User: How can an antibody grip a surface where greasy side chains lie among charged ones? The target is a 3'-5' exonuclease domain-containing protein from Fusarium, possibly just one domain of it.

Target sequence: MISSLTVLKDFIDSIPADATLYLDLEGKSLGRNGTLTIVTILVHPIKVTRLIDVQTLGSAAFTTPGTNGKTIKAILEDPQISKCL

Starting antibody Fv: VH: QVQLQQSGAELVKPGASVKLSCKASGYDISNYLTQWVKQRPGQGLEWIGEIHLKLGLINYNQKFKGKATLTVDTSSSTAYMQLSSLTSEDSAVYYCANYPDGSHYWGQGTTLTVSS VL: DVVMTQTPLSLPVSLGDQASISCRSSQSLLSSNGYNYLHWYLQKPGQSPKLLIYKASNRFSGVPDRFSGSGSGTDFTLKISRVEAEDLGVYFCSQSLRIIVTFGGGTKLEIK

Predicted structure:
Amino acid sequence: MISSLTVLKDFIDSIPADATLYLDLEGKSLGRNGTLTIVTILVHPIKVTRLIDVQTLGSAAFTTPGTNGKTIKAILEDPQISKCL
Amino acid sequence: QVQLQQSGAELVKPGASVKLSCKASGYDISNYLTQWVKQRPGQGLEWIGEIHLKLGLINYNQKFKGKATLTVDTSSSTAYMQLSSLTSEDSAVYYCANYPDGSHYWGQGTTLTVSS
Amino acid sequence: DVVMTQTPLSLPVSLGDQASISCRSSQSLLSSNGYNYLHWYLQKPGQSPKLLIYKASNRFSGVPDRFSGSGSGTDFTLKISRVEAEDLGVYFCSQSLRIIVTFGGGTKLEIK
């Protein structure tokens, strides 16, 4: 479980530019007014799963930059990185 | 410590099915990728497939499609592999492997013997 | 499928010798991020495989520094600078760049 910004930055830095991400979103009352609690990401070709604790980290889970300035938000929006739900 | 504990040796007849288990202690196996590998005596390793229950991900080596079926039981933190229509070619040691938190864990292996 | 070819199949050595094992892939294992998704495992007699080297050149935690990996693209080498008795067993390379994982045929490191 990733519950600190230091560990989150290390994870962001580990994601290859040519990765495929397999994602699951967990939350409370998911819908128009729901909140995310956990984001689960499997990174191919590393084949390692990380669980991001959005309940603890809040919006910082998506906006915190790694060493190269990339954020989870930017990675999820990058059309060169394949995503599967 | 984290361990993958596999079920004990199996002696089965041709044409039967068997269900092998791989239990994770210390974490919920359904949150992570579990891989299965076959090793026949004196031979190399063959990747059978992988399952990630939480992500709904199941991939098989084409050679094992129809032979192997992978499942996970969240309540027991146990991965399963069912092998069907057994032949002598299925006699092997079968390993499960799992990679939680950047670690590399392999079970101890299960020996399957298919004999008449 | 990516075909992995190891040489030699058997490598007899004396203790203290340097050992070198080759692994070739039918397709490049180099990703656009600069990493090669080639890994080395050791299976000691009666044990399950253990990870030694990941992404071509990175020693896994607890692996002695006498083990080193090198290579890029399709050609990879595992070296043991001074073989010890605990190093005996079968070495496998593998690739994880593709969804279907494939292994080399193995190299048995054994005493002359």

Expert: The site spans strands and neighboring loops, so a binder must cover nonpolar patches without burying charges unpaired. All structures and binding outcomes here are computed rather than measured. HC and LC mark the antibody's heavy and light chains, and numbering runs sequentially along each chain. Each candidate is built on, and compared with, the current lead, initially the starting design.

User: What does tryptophan's smaller aromatic relative, tyrosine, do in place of LC Leu97, in CDR-L3?

Expert: Predicted binding is essentially unchanged. Tyrosine rests against the target's Pro45, as leucine does, and adds a backbone hydrogen bond with target His44 for no evident gain. The current lead keeps leucine.

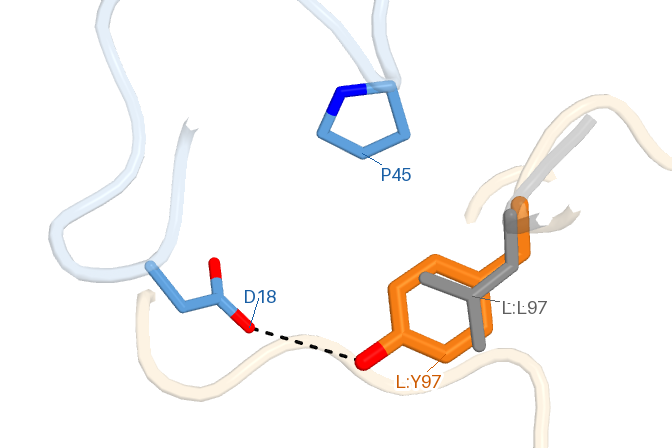
Tyrosine in place of LC Leu97 near target Asp18 and Pro45, with the old side chain gray, the new one orange and target residues blue. These views use one predicted model apiece and draw its polar contacts as dashes; the description keeps to bonds found in a majority of the models.

User: And asparagine in place of HC Leu55, in CDR-H2?

Expert: It is predicted to impair binding severely. Leucine nestles against the target's Tyr22, Leu23, Asp24 and Leu42, whereas the candidate has no reliable placement. A polar amide is probably a poor cover for this largely nonpolar patch, and leucine stays.

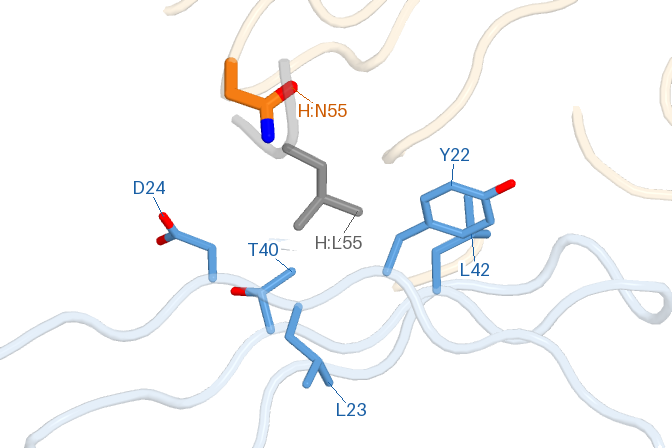
Asparagine in place of HC Leu55, overlaid on the earlier pose, with target Tyr22, Leu23, Asp24 and Leu42.

User: What about serine in place of HC Leu33, in CDR-H1?

Expert: The computed effect is strongly unfavorable, so it is dropped. Leucine lies against the target's Lys47, and with serine the docking becomes uncertain. Lysine has a long hydrocarbon stem, which serine may be too small and polar to support.

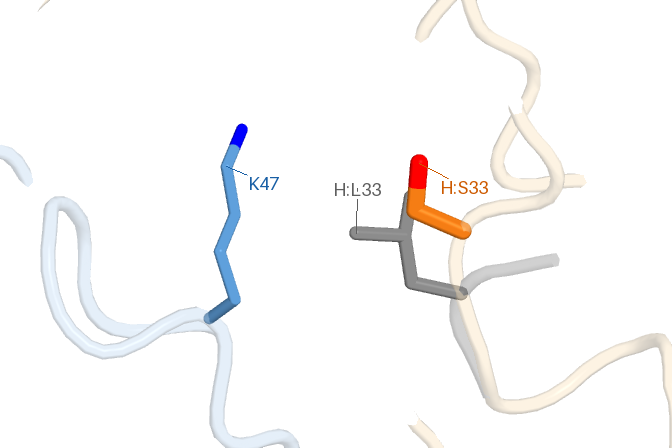
Serine in place of HC Leu33, beside target Lys47.

User: Suppose CDR-H2 has lysine in place of HC Glu50.

Expert: That is predicted to destabilize the complex greatly. Glutamate forms a salt bridge with the target's Lys47, and no dependable pose emerges without it. The reversal would bring two positive charges together, a likely cause. Glutamate remains.

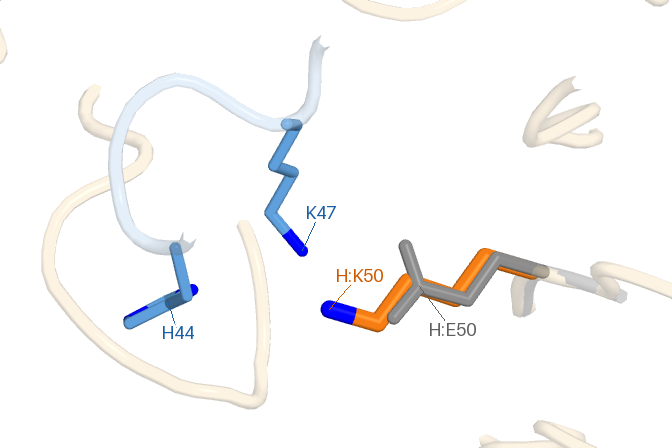
Lysine in place of HC Glu50, overlaid on the earlier pose, with target His44 and Lys47.

User: How about arginine in place of HC Tyr32, glutamate in place of HC Leu55, glutamine in place of LC Asn33 and tyrosine in place of LC Leu97, together?

Expert: The combination is computed to be highly unfavorable and is discarded. The original residues touch the target's Thr49 and Leu51, the patch around Tyr22, Pro16 and Pro45, respectively, but the candidate cannot be placed with confidence. Glutamate on a greasy patch beside target Asp24 is a suspect, though its effect is not isolated.

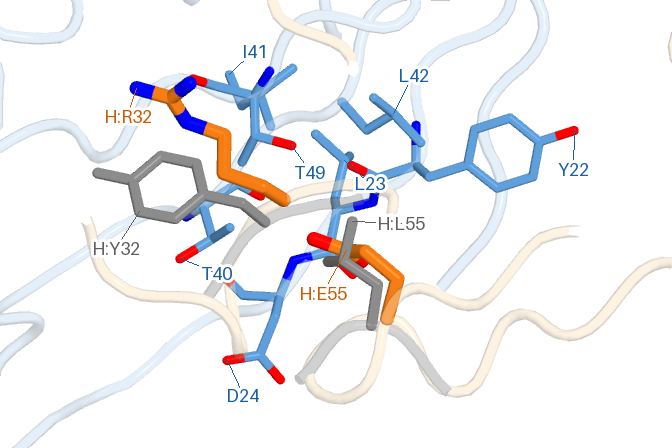
Glutamate in place of HC Leu55 and arginine in place of HC Tyr32, overlaid on the earlier pose, with target Tyr22, Asp24, Leu42 and Thr49.

User: What happens with isoleucine in place of LC Asn33, in CDR-L1?

Expert: The predicted effect is neutral. Both side chains lean on the target's Pro16, suggesting that this contact accepts polar or nonpolar partners. LC Ile99 also picks up a contact with target His44, but the current lead stands.

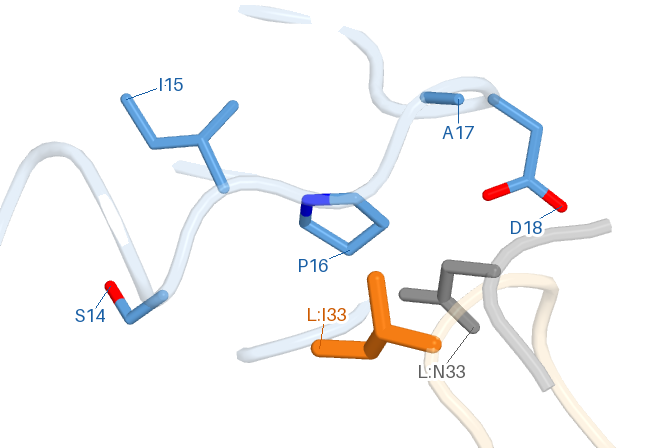
Isoleucine in place of LC Asn33, near target Pro16, Ala17 and Asp18.

User: Consider phenylalanine in place of HC Tyr32, methionine in place of HC Leu33, threonine in place of LC Asn33 and leucine in place of LC Tyr37.

Expert: Together they are predicted to impair binding sharply, and none is kept. The originals meet the target's Thr49, Leu51, Lys47, Pro16, Pro45 and Ile46, while the candidate finds no settled position. Fairly mild replacements may add up to a poor fit, but the contacts identify no culprit.

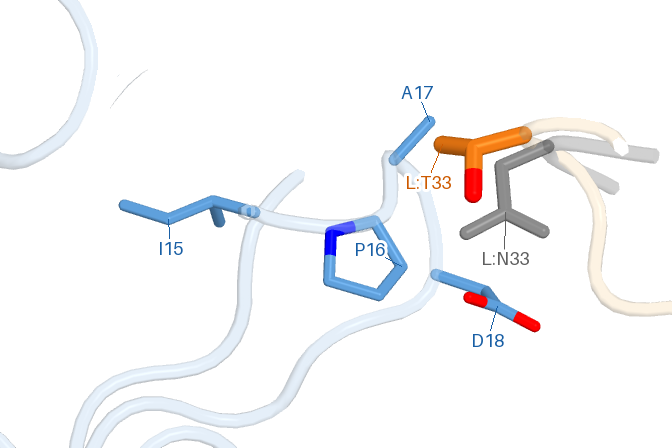
Threonine in place of LC Asn33, near target Pro16, Ala17 and Asp18.

User: And leucine in place of LC Val101, in CDR-L3?

Expert: This is computed to be unfavorable, so valine stays. Valine only grazes the target's Lys47, yet with leucine the pose is unreliable. So faint a contact does not explain the loss.

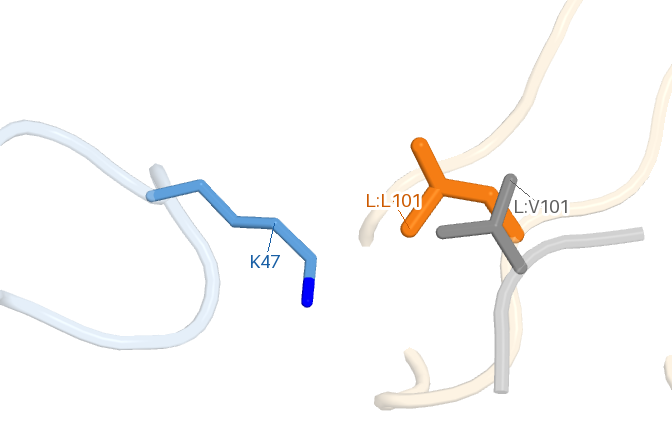
Leucine in place of LC Val101, beside target Lys47.

User: What about lysine in place of LC Ser32, in CDR-L1?

Expert: It is predicted to improve binding, and this candidate becomes the current lead. Serine merely brushes the target's Ala17 and Asp18, whereas lysine lies against Asp18 and makes a backbone hydrogen bond with it. Opposite charges may help, although no salt bridge is modelled. The gain comes despite LC Leu97 losing its packing against target Pro45.

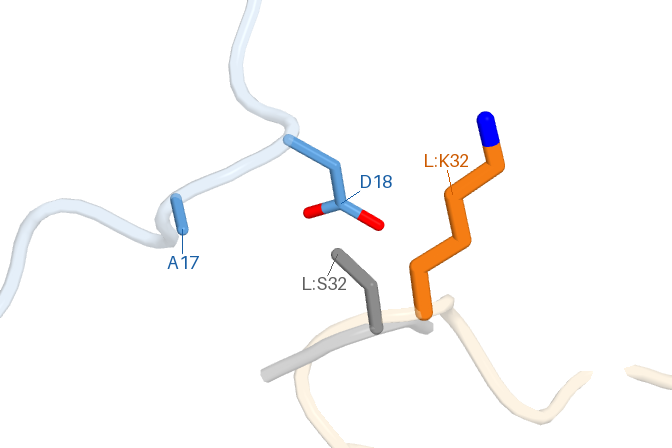
Lysine in place of LC Ser32, with target Ala17 and Asp18.

User: What does isoleucine do in place of HC Leu57, in CDR-H2?

Expert: The computed binding hardly moves. Both isomers sit against the target's Tyr22, which apparently tolerates either branching pattern. The current lead retains leucine.

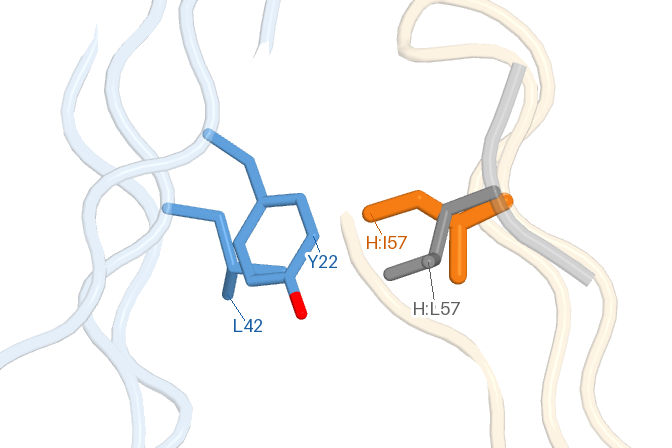
Isoleucine in place of HC Leu57, with target Tyr22 and Leu42.

User: Take aspartate in place of LC Ser31, glutamate in place of LC Asn33, aspartate in place of LC Ser96 and histidine in place of LC Leu97.

Expert: This set is predicted to destabilize the complex markedly and is left behind. In the current lead, LC Lys32 and LC Asn33 make backbone hydrogen bonds with the target's Asp18, while LC Ser96 and LC Leu97 hydrogen-bond with target Pro45 and His44, respectively. All these bonds disappear, though the glutamate still touches target Pro16. Added negative charge near Asp18 may contribute, but the replacements cannot be judged separately.

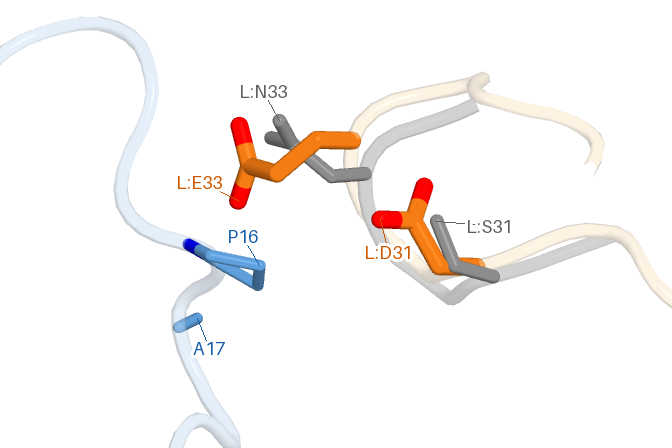
Glutamate in place of LC Asn33 and aspartate in place of LC Ser31, with the old binder overlaid on the new pose, near target Pro16 and Ala17.

User: And aspartate in place of HC Leu57?

Expert: A large loss of binding is predicted, so leucine stays. Its contact with the target's Tyr22 gives way to an uncertain pose. Since isoleucine is tolerated, the likely trouble is a short, charged group facing an aromatic surface.

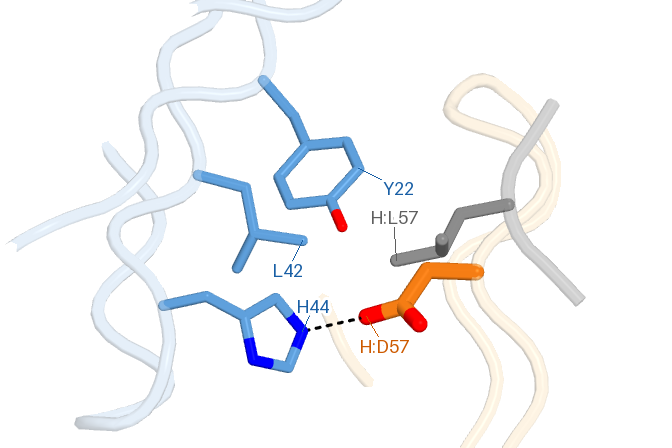
Aspartate in place of HC Leu57, with target Tyr22, Leu42 and His44.

User: How does tyrosine fare in place of HC Leu33?

Expert: It is computed to be very unfavorable and is not adopted. Leucine fits against the target's Lys47, but the tyrosine candidate has no trustworthy placement. With serine also faring poorly, this spot seems to need a medium-sized nonpolar side chain.

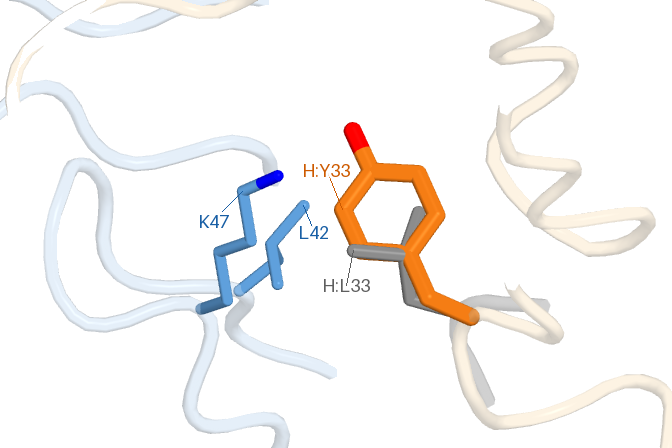
Tyrosine in place of HC Leu33, with target Leu42 and Lys47.

User: What if phenylalanine goes in place of HC Leu57, LC Asn33, LC Tyr37 and LC Val101 at once?

Expert: That is predicted to impair binding heavily, leaving the current lead unchanged. The originals reach the target's Tyr22, Pro16, Asp18, Pro45, Ile46 and, faintly, Lys47, whereas the candidate's docking is unresolved. Rigid rings may crowd the interface, though no single one can be blamed.

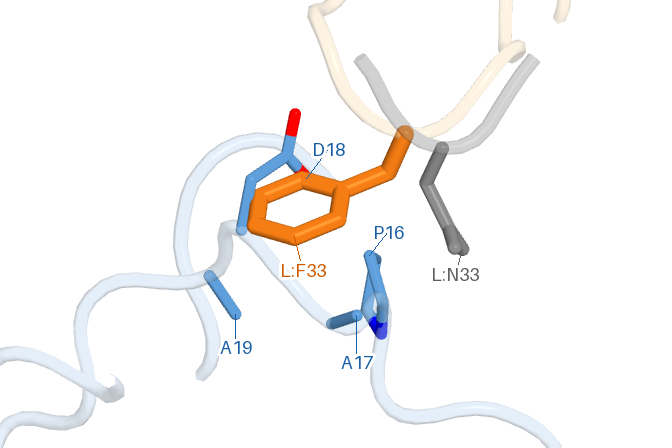
Phenylalanine in place of LC Asn33, overlaid on the earlier pose, with target Pro16, Ala17 and Asp18.

User: What about arginine in place of HC Lys54, methionine in place of HC Leu57, glutamate in place of HC His104 and aspartate in place of LC Asn33?

Expert: The group is predicted to stabilize the complex, and all four enter the current lead. Lysine forms a salt bridge with the target's Glu26, while arginine's broad charged tip bridges both Asp24 and Glu26. Flexible methionine keeps the contact with target Tyr22 and reaches Leu42, and HC Tyr99 gains packing against target Lys47. HC position 104 has no steady contact before or after. The aspartate still touches target Pro16 but loses the hydrogen bond with Asp18 and sits near its like charge. The CDR-H2 contacts plausibly outweigh that, although individual credit is unknown.

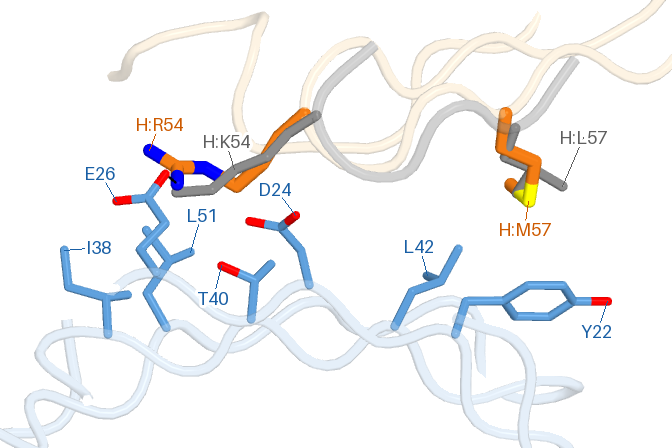
Arginine in place of HC Lys54 and methionine in place of HC Leu57, with target Tyr22, Asp24, Glu26 and Leu42.

User: Consider isoleucine in place of HC Asn31, leucine in place of HC His52, tryptophan in place of HC Tyr99 and tyrosine in place of LC Asp33.

Expert: These are computed to be strongly unfavorable together, and none carries forward. Isoleucine preserves the contact with the target's Leu51. Leucine touches target Leu42 and Thr49 but cannot make histidine's hydrogen bond with Thr49, and tryptophan loses the contact with target Lys47. The new tyrosine shifts from target Pro16 to Ala17 and Asp18, while LC Lys32 stops packing there. New hydrogen bonds, from HC Arg54 to target Thr40 and LC Ser31 to Asp18, apparently do not compensate.

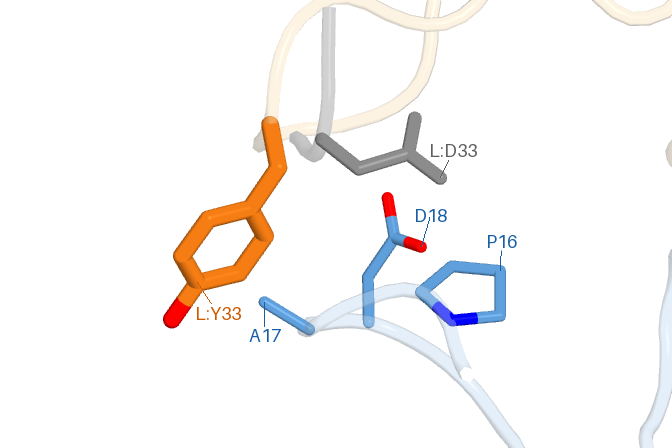
Tyrosine in place of LC Asp33, with target Pro16, Ala17 and Asp18.

User: And glutamine in place of HC Tyr32, aspartate in place of HC Leu33, arginine in place of LC Asp33 and histidine in place of LC Tyr37?

Expert: They are predicted to destabilize the complex severely, so the current lead holds. Arginine removes a like-charge pairing with the target's Asp18, but the other replacements alter residues covering target Thr49, Leu42, Lys47, Pro45 and Ile46, and no credible pose results. Losing HC Leu33 may matter, given the single replacements there.

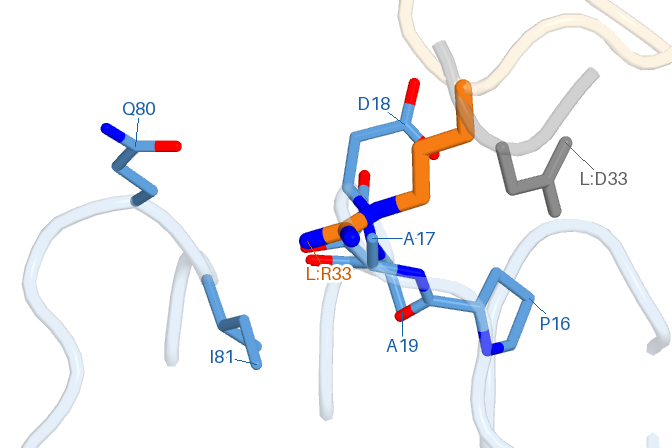
Arginine in place of LC Asp33, overlaid on the earlier pose, with target Pro16, Ala17 and Asp18.

User: What does methionine do in place of LC Ser96, in CDR-L3?

Expert: It is predicted to improve binding and joins the current lead. Serine at this stage only skims the target's His44 and Pro45, and methionine only Pro45, so local contacts do not explain the gain. Elsewhere, HC Asp101 now touches target Val48 and forms a salt bridge with Arg50, and LC Ser31 hydrogen-bonds with target Asp18. The effect may be indirect, through a shift in how the loops sit.

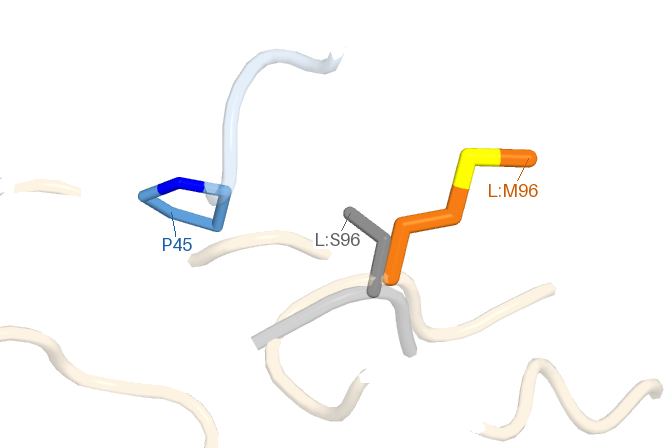
Methionine in place of LC Ser96, beside target Pro45.

User: Which design is best overall, and what does this target want?

Expert: The best is that last candidate, carrying HC Arg54, Met57 and Glu104 with LC Lys32, Asp33 and Met96. It is predicted to bind far better than the start, with moderate confidence in the modelled interface.

Final sequence: VH: QVQLQQSGAELVKPGASVKLSCKASGYDISNYLTQWVKQRPGQGLEWIGEIHLRLGMINYNQKFKGKATLTVDTSSSTAYMQLSSLTSEDSAVYYCANYPDGSEYWGQGTTLTVSS VL: DVVMTQTPLSLPVSLGDQASISCRSSQSLLSKDGYNYLHWYLQKPGQSPKLLIYKASNRFSGVPDRFSGSGSGTDFTLKISRVEAEDLGVYFCSQMLRIIVTFGGGTKLEIK

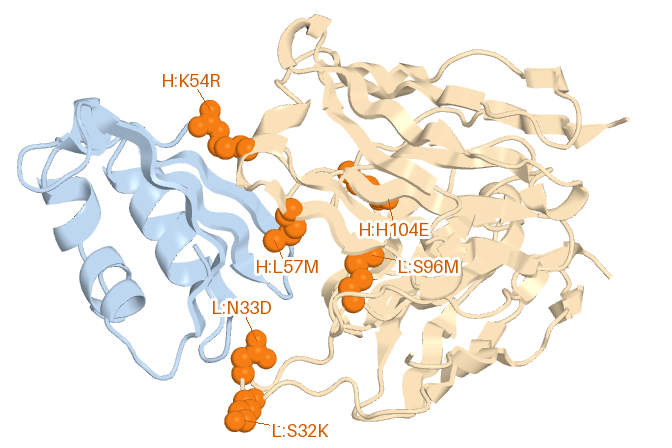
The whole final complex, with the target pale blue, the binder pale orange and side chains that differ from the start as orange spheres.

The predictions favor aliphatic side chains over the target's Tyr22 and Leu42: leucine at HC 55, and methionine, leucine or isoleucine at HC 57. They favor surrounding target Lys47 with glutamate at HC 50 for its charge and leucine at HC 33 for packing, joined by HC Tyr99.

The best model also pairs HC Arg54 with target Glu26 and HC Asp101 with target Arg50, and hydrogen-bonds HC His52 to target Thr49. On the target's loops, LC Lys32 engages Asp18, and LC Tyr37 covers Pro45 and Ile46. Methionine is favored at LC 96, perhaps indirectly.

The predictions argue against short polar or acidic residues at HC 55 and 57, positive charge at HC 50, much smaller or bulkier residues at HC 33, and enlarging LC Val101.